User: My target is a bacterial recombinase family protein: MEQKRAWIYCRLALNGPESAELLTAQRSRLETYAKEQSFEIVGTSSDIASGIGFDNRTGLVEFQNEAADGNVDILLVSDLSRLGQASEATLQYWFLLRDFNVSVHTADSGKVDMSVDPIIEKILSWA

My starting minibinder is: MKIEKKEDYIVVTVEKEVDLSKYSKEELAEKLEEILKELYEEAEKEGKKFLKEKGGYTEEELSKNFSVLPFAKIEPGKITAILQVYRN

Structure prediction before any mutation:
Amino acid sequence: MEQKRAWIYCRLALNGPESAELLTAQRSRLETYAKEQSFEIVGTSSDIASGIGFDNRTGLVEFQNEAADGNVDILLVSDLSRLGQASEATLQYWFLLRDFNVSVHTADSGKVDMSVDPIIEKILSWA
Amino acid sequence: MKIEKKEDYIVVTVEKEVDLSKYSKEELAEKLEEILKELYEEAEKEGKKFLKEKGGYTEEELSKNFSVLPFAKIEPGKITAILQVYRN
């Protein structure tokens, strides 16, 4: 049975004196999740936000380049806020990842529904 | 449309005011896809133009040596397309 290849991506929203410890804790939790799911870890990367707005995402770009080459099956994050704010940042990125045949898993909730349906339900809830 | 130059990347932001509340559930999927396609096409065009004019890059370099990260912000009354462009 073919083992899925996972990339671990960590991100902190703020840089501070605890950043290295927090990233290490994030990574360690994700390594445990990958082991429990029998995923092969093929890479890791991280980003630390430097301020308000759209921050440098070089760590996410590392993942994306390997995914575009067909070397990754799973993007693994602690929760969706690591990719952007949960309410606004991910829909177009889901379309990109699906083109690369990449599924997203979160350590807190498992495999993510990468369809448009969650966004549609959110829009309908505004009424 | 806005382009912000950062040290190692640029951020292209394109937004459209739109009232999504008037569409049915069935119409929303098609409408969102249509709007996002339009906004990202504009963002890519303007980002390439900026990199050619200000960075001196050729079309070949833009197609081979750059990576893009697409994000969207969907809010009541507004859709914002965000494209981050990095050099590999």

Model: All structures and outcomes discussed here are computed predictions, not measurements.

User: The first candidate gives the binder glutamine in place of Tyr9, proline in place of Leu36, valine in place of Ile74 and lysine in place of Gln84. Does it bind more poorly than the starting design?

Model: No, predicted binding is comparable, so the starting design remains our reference. Positions 9 and 84 lose their hydrogen bonds to the target backbone at Phe54, Asp55 and Asn56, while Pro36 only grazes the target. Val74 and the binder's Leu32 gain hydrophobic contacts around target Ile119, which may compensate.

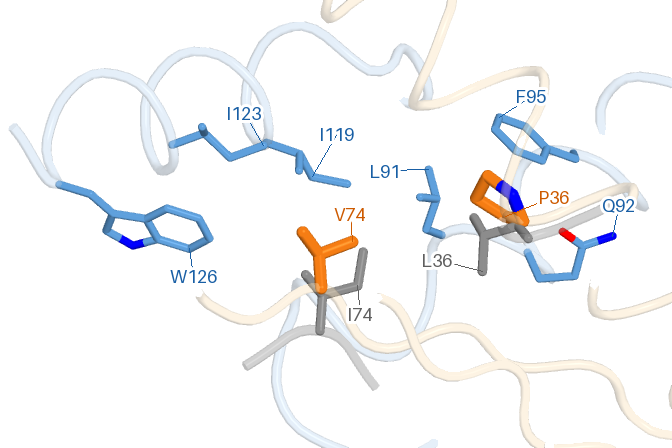
Valine in place of Ile74 and proline in place of Leu36, with old side chains gray, new ones orange and target residues, including Leu91, Ile119 and Ile123, blue. Throughout, dashed lines are the polar contacts of just the one model drawn; the description keeps to bonds found in a majority of the models.

User: Does phenylalanine in place of Tyr40 make the association less stable?

Model: No, modelled stability is about the same, and the reference stays. Either ring, on the binder's first helix, rests against target Gln92, suggesting that the hydroxyl adds little.

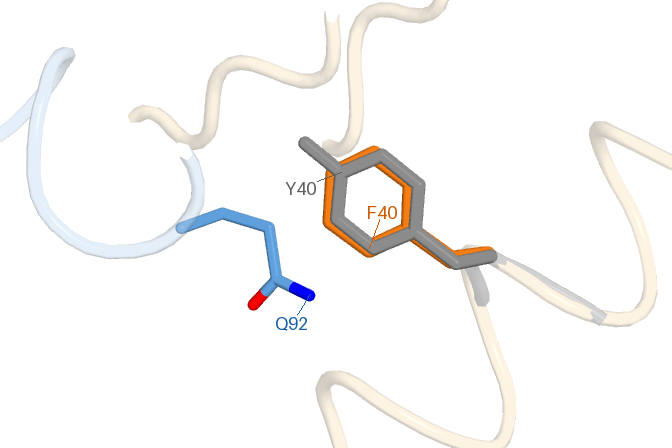
Phenylalanine in place of Tyr40, beside target Gln92.

User: Does leucine in place of Pro76 favour binding or disfavour it?

Model: It strongly disfavours it in the prediction. The loop proline lies against target Trp126, and with leucine no reliable binding arrangement emerges. Proline's rigidity may help in this particular sequence.

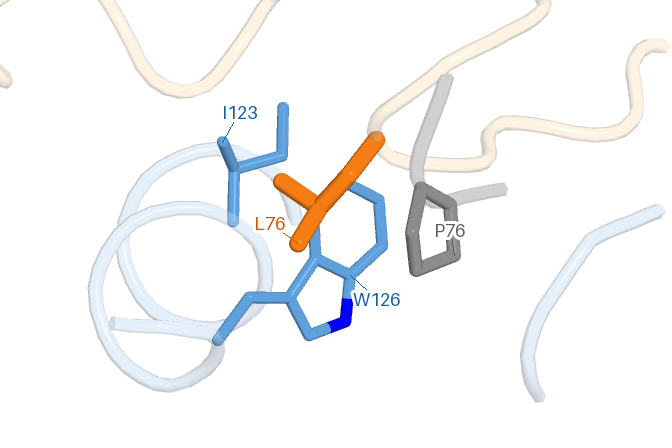
Leucine in place of Pro76, overlaid on the reference pose near target Ile123 and Trp126.

User: Does tyrosine in place of Lys6 weaken or strengthen the association?

Model: It is predicted to do neither, so it is not kept. The loop lysine has no steady contact, whereas tyrosine meets target Phe54. The binder's Gln84 meanwhile loses its hydrogen bond to the backbone of target Asp55, possibly cancelling the gain.

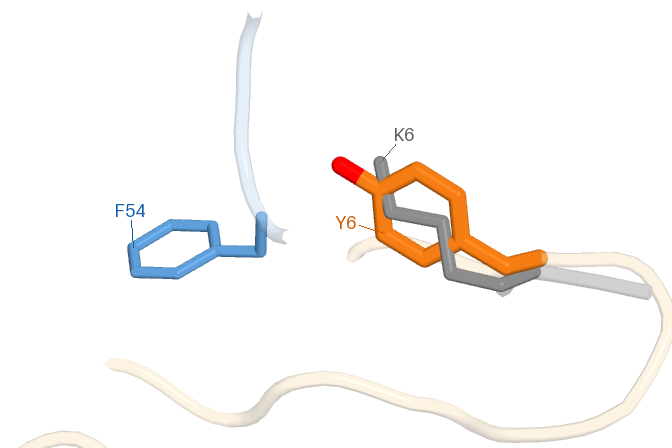
Tyrosine in place of Lys6, beside target Phe54.

User: I only have budget for improvements. Does histidine in place of Tyr86 qualify?

Model: It doesn't; predicted binding goes down. This tyrosine on the fourth strand touches target Arg57 and Val61 and hydrogen-bonds to the Arg57 backbone. The shorter histidine keeps only Val61, and the binder's Tyr9 and Gln84 each lose a hydrogen bond to the same target loop.

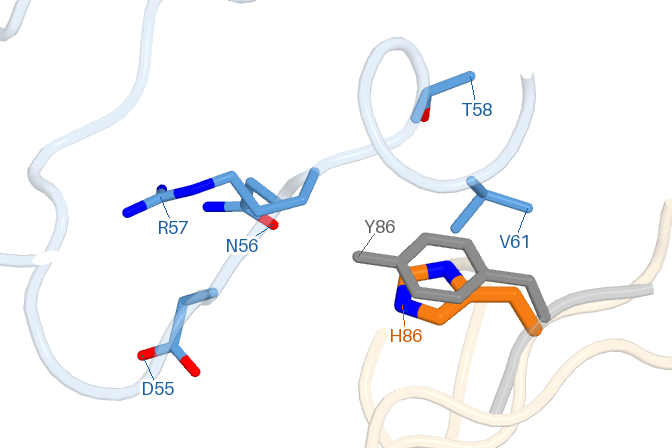
Histidine in place of Tyr86, near target Arg57 and Val61.

User: Is tryptophan in place of Leu69 tolerated without loss of affinity?

Model: No, predicted affinity falls sharply. Leucine, on the third strand, nestles among target Arg57, Leu60, Val61, Gln64 and Tyr93. The candidate cannot be placed with confidence, probably because the indole is too bulky for that pocket.

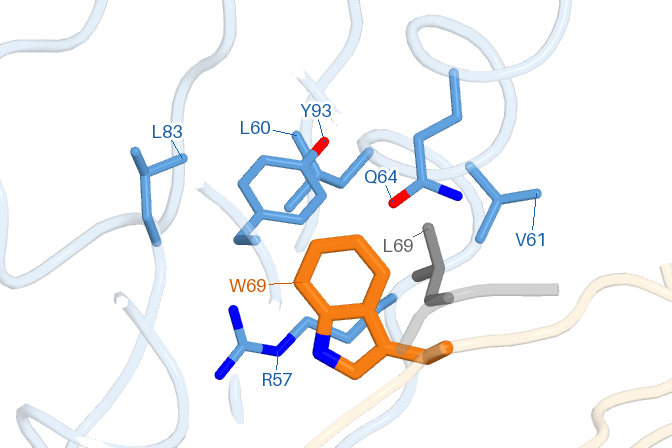
Tryptophan in place of Leu69, among target Leu60, Val61, Gln64 and Tyr93.

User: With tyrosine in place of Leu28, is binding poorer than the reference's?

Model: Yes, it is predicted to be far poorer. This helix leucine fits against target Ile120, Ile123 and Leu124. Tyrosine yields no dependable complex, suggesting that a larger, polar-tipped ring suits this aliphatic patch badly.

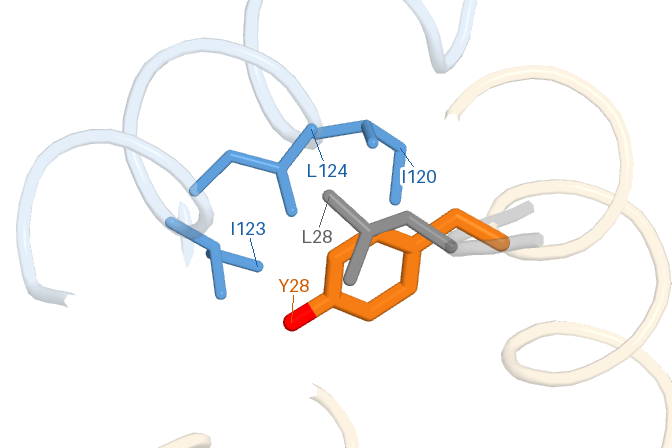
Tyrosine in place of Leu28, facing target Ile120, Ile123 and Leu124.

User: Does isoleucine in place of Pro76 destabilize the association?

Model: Yes, the modelled association is much less stable. Proline contacts target Trp126, but isoleucine, like leucine, leaves the binder's placement uncertain. Hydrophobicity alone seems not to replace proline in this reference.

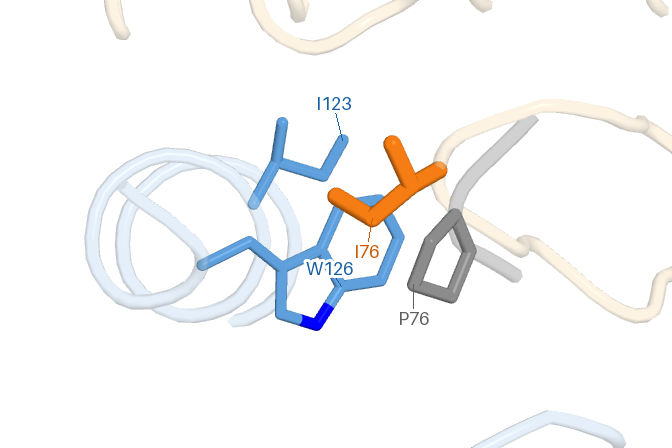
Isoleucine in place of Pro76, overlaid on the reference pose near target Ile123 and Trp126.

User: Is binding favoured or disfavoured by alanine in place of Tyr86?

Model: Heavily disfavoured, by prediction, with no trustworthy bound structure. A methyl group presumably cannot supply tyrosine's hydrogen bond to target Arg57, or even the Val61 contact that histidine preserves.

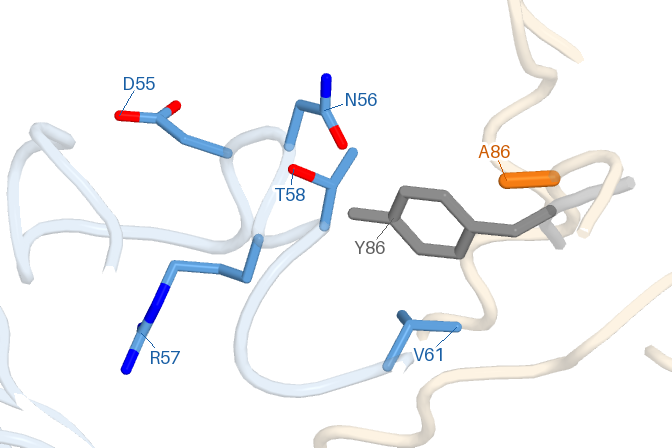
Alanine in place of Tyr86, near target Arg57 and Val61.

User: Take leucine in place of Lys25, isoleucine in place of Ala72, threonine in place of Glu75 and lysine in place of Pro76. Together, do they weaken or strengthen the association?

Model: They greatly weaken the predicted association. In the reference, Lys25 forms a salt bridge with target Glu121, Ala72 pairs its backbone with target Ala89, and Pro76 and, marginally, Glu75 touch target Trp126. Leucine cannot keep that salt bridge, but with four changes and no reliable complex, none can be singled out.

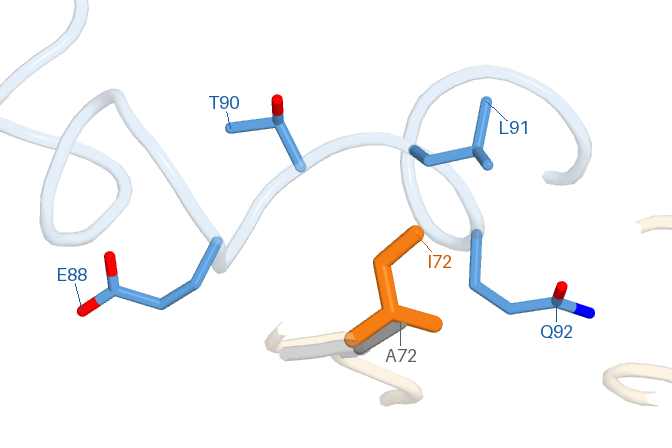
Isoleucine in place of Ala72, overlaid on the reference pose near target Glu88, Leu91 and Gln92.

User: Next come phenylalanine in place of both Tyr9 and Tyr40, leucine in place of Pro76 and histidine in place of Tyr86. Does this candidate qualify for my budget?

Model: It qualifies; predicted binding goes up, and all four substitutions enter the new reference. Phe9 gives up tyrosine's hydrogen bonds but lies against target Asp55 and Asn56. Phe40, Leu76 and His86 hold on to target Gln92, Trp126 and Val61, respectively, and the binder's first helix gains contacts with target Phe95 and Ile120.

Leu76 and His86 are each unfavourable alone, and the contacts do not explain the reversal. Phe9 is never tested separately, so the credit belongs to the combination.

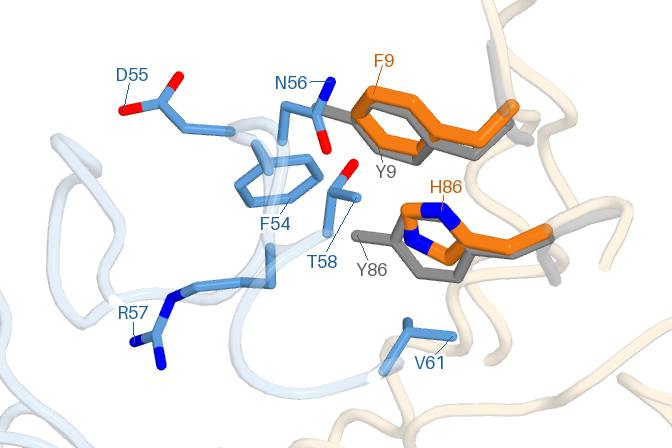
Histidine in place of Tyr86 and phenylalanine in place of Tyr9, near target Asp55, Asn56 and Val61.

User: Are isoleucine in place of Val11, leucine in place of Ala29, glycine in place of Leu32 and leucine in place of Phe71 tolerated together?

Model: No, much of the predicted affinity is lost, and no clear pose remains. The original residues touch the target at Phe54, Ile120, Leu91 and the Gly53–Arg57 loop, respectively. Glycine could loosen the helix and the larger residues could crowd the interface, but their effects are not separable.

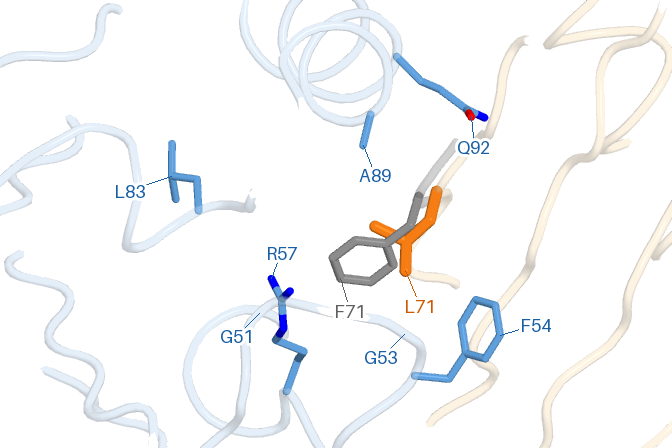
Leucine in place of Phe71, near target Gly53, Phe54 and Arg57.

User: Does the candidate with valine in place of Ala72 bind more poorly than the reference?

Model: Yes, far more poorly, according to the prediction. Alanine's backbone hydrogen-bonds to that of target Ala89, whereas valine gives no convincing complex. A branched side chain may keep the backbones from approaching closely enough.

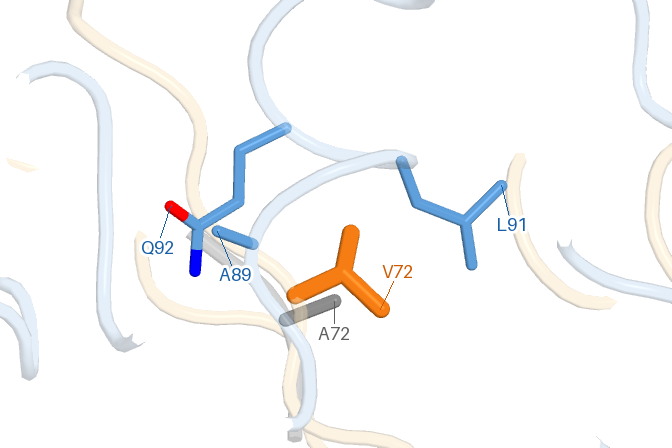
Valine in place of Ala72, near target Ala89, Leu91 and Gln92.

User: Does phenylalanine in place of Val11 make the association less stable?

Model: Yes, computed stability drops. Both residues reach target Phe54 from the second strand, but with phenylalanine the binder's Phe71 and Gln84 lose contacts with target Gly53, and its Ala29 leaves target Ile120. The extra bulk may shift the binder.

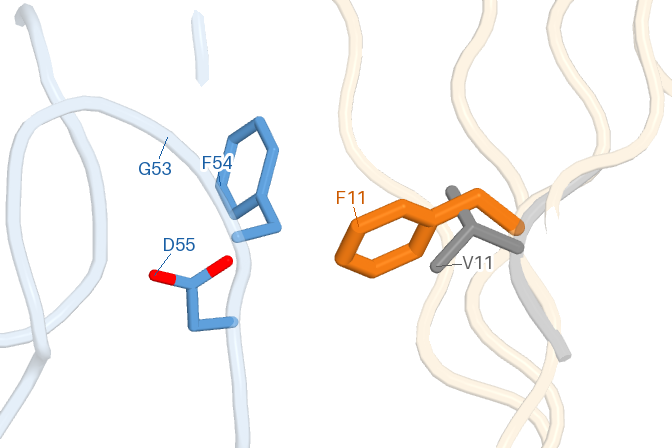
Phenylalanine in place of Val11, beside target Gly53, Phe54 and Asp55.

User: On the current reference, does tyrosine in place of Lys6 favour or disfavour binding?

Model: It favours predicted binding and joins the reference. Lysine only brushes target Phe54, while tyrosine rests on it and now also hydrogen-bonds to its backbone. The binder's Asp8, Phe9 and His86 gain contacts with target Phe54 or Asn56, although its Ala29 and Phe71 lose some elsewhere. This fuller grip on the loop may explain why a previously neutral substitution helps.

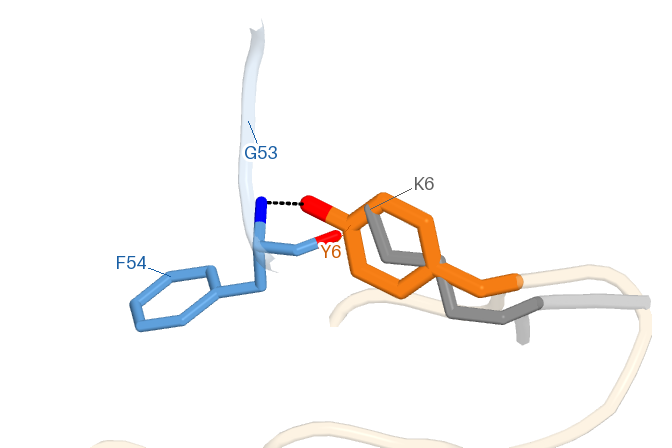
Tyrosine in place of Lys6, beside target Gly53 and Phe54.

User: With that substitution present, does valine in place of Ala72 weaken or strengthen the association?

Model: It again severely weakens the modelled association. The binder has no settled placement, which supports the idea that the backbone pairing with target Ala89 leaves little room.

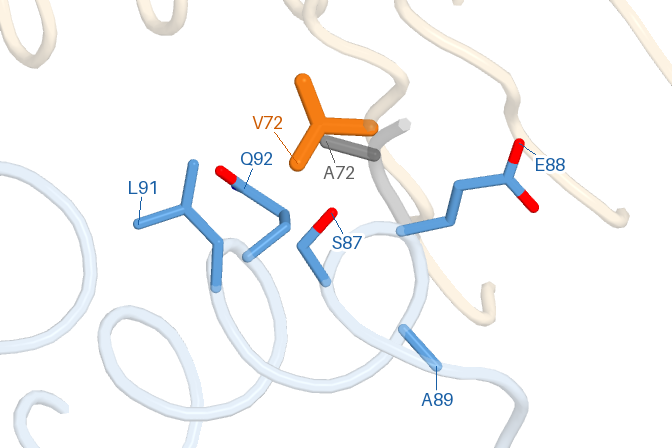
Valine in place of Ala72, near target Glu88, Ala89 and Leu91.

User: Does alanine in place of Val11 earn a place in my budget?

Model: It doesn't; expected binding goes down. Alanine still touches target Phe54, so the contacts offer no clear cause. With phenylalanine also unfavourable, valine may simply be the best-fitting size of the three.

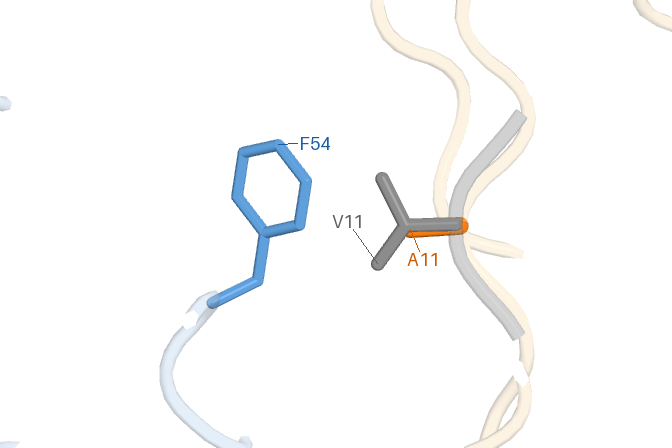
Alanine in place of Val11, beside target Phe54.

User: Is glycine in place of Val68 tolerated without loss of affinity?

Model: Yes, and predicted affinity even improves greatly, making this the reference. Either residue hydrogen-bonds to target Gln64 through its backbone. The binder's His86 gains a hydrogen bond to the backbone of target Arg57, while its Asp8 loses one to target Asn56. Glycine may let the third strand settle more comfortably, though the contacts hardly explain so large a gain.

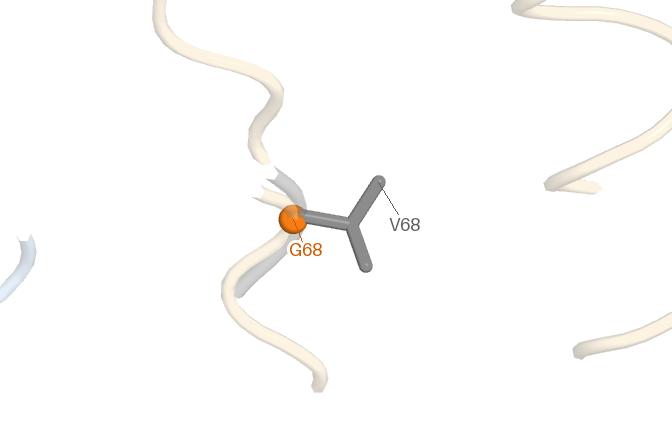
Glycine in place of Val68, with no target residue close enough to be drawn.

User: Does arginine in place of Leu36 make binding poorer than the reference's?

Model: Yes, predicted binding is far poorer. The helix leucine sits against target Leu91, whereas arginine hydrogen-bonds to target Gln92 and leans on Phe95. The binder's Tyr6 loses its bond to target Phe54, and its Pro70 and Phe71 lose interactions with target Tyr93. A long, charged side chain on this largely hydrophobic surface probably disturbs the wider fit.

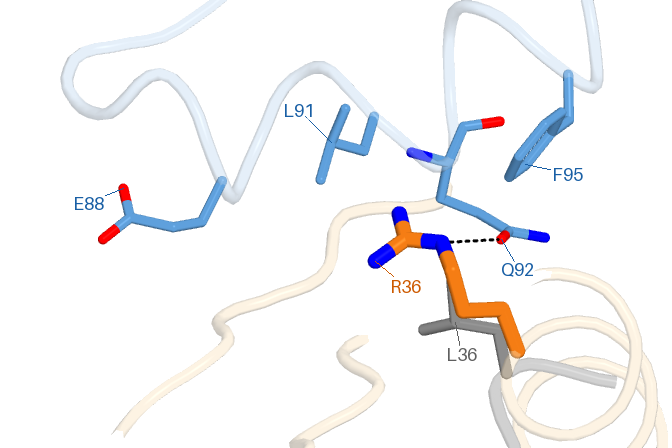
Arginine in place of Leu36, near target Leu91, Gln92 and Phe95.

User: Which design is best overall?

Model: The candidate that adds Gly68, predicted to bind far better than the starting design: MKIEKYEDFIVVTVEKEVDLSKYSKEELAEKLEEILKELFEEAEKEGKKFLKEKGGYTEEELSKNFSGLPFAKIELGKITAILQVHRN

It carries Tyr6, Phe9, Phe40, Gly68, Leu76 and His86.

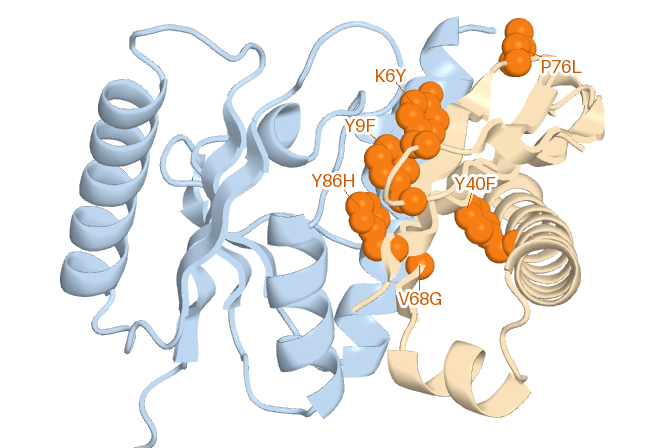
The whole final complex, with the target pale blue, the binder pale orange and side chains that differ from the start as orange spheres.

User: What does this target want from a binder?

Model: The predictions favour ring-bearing side chains around the target loop from Phe54 to Arg57: the binder's Tyr6, Phe9 and His86, with the tyrosine and histidine bonding to the target backbone and a medium-sized Val11 alongside.

Along the binder's third strand, they favour glycine at 68, leucine at 69 against target Leu60 and Val61, Pro70 and Phe71 against target Tyr93, and a small alanine at 72 pairing with target Ala89. On its first helix, leucines at 28, 32 and 36 cover hydrophobic target surface, while Lys25 pairs with target Glu121.

They argue against extra bulk at binder positions 11, 28, 69 and 72, alanine at 11 or 86, and arginine at 36. Position 76, facing target Trp126, accepts leucine only alongside other substitutions, so each change is best judged in the sequence that will carry it.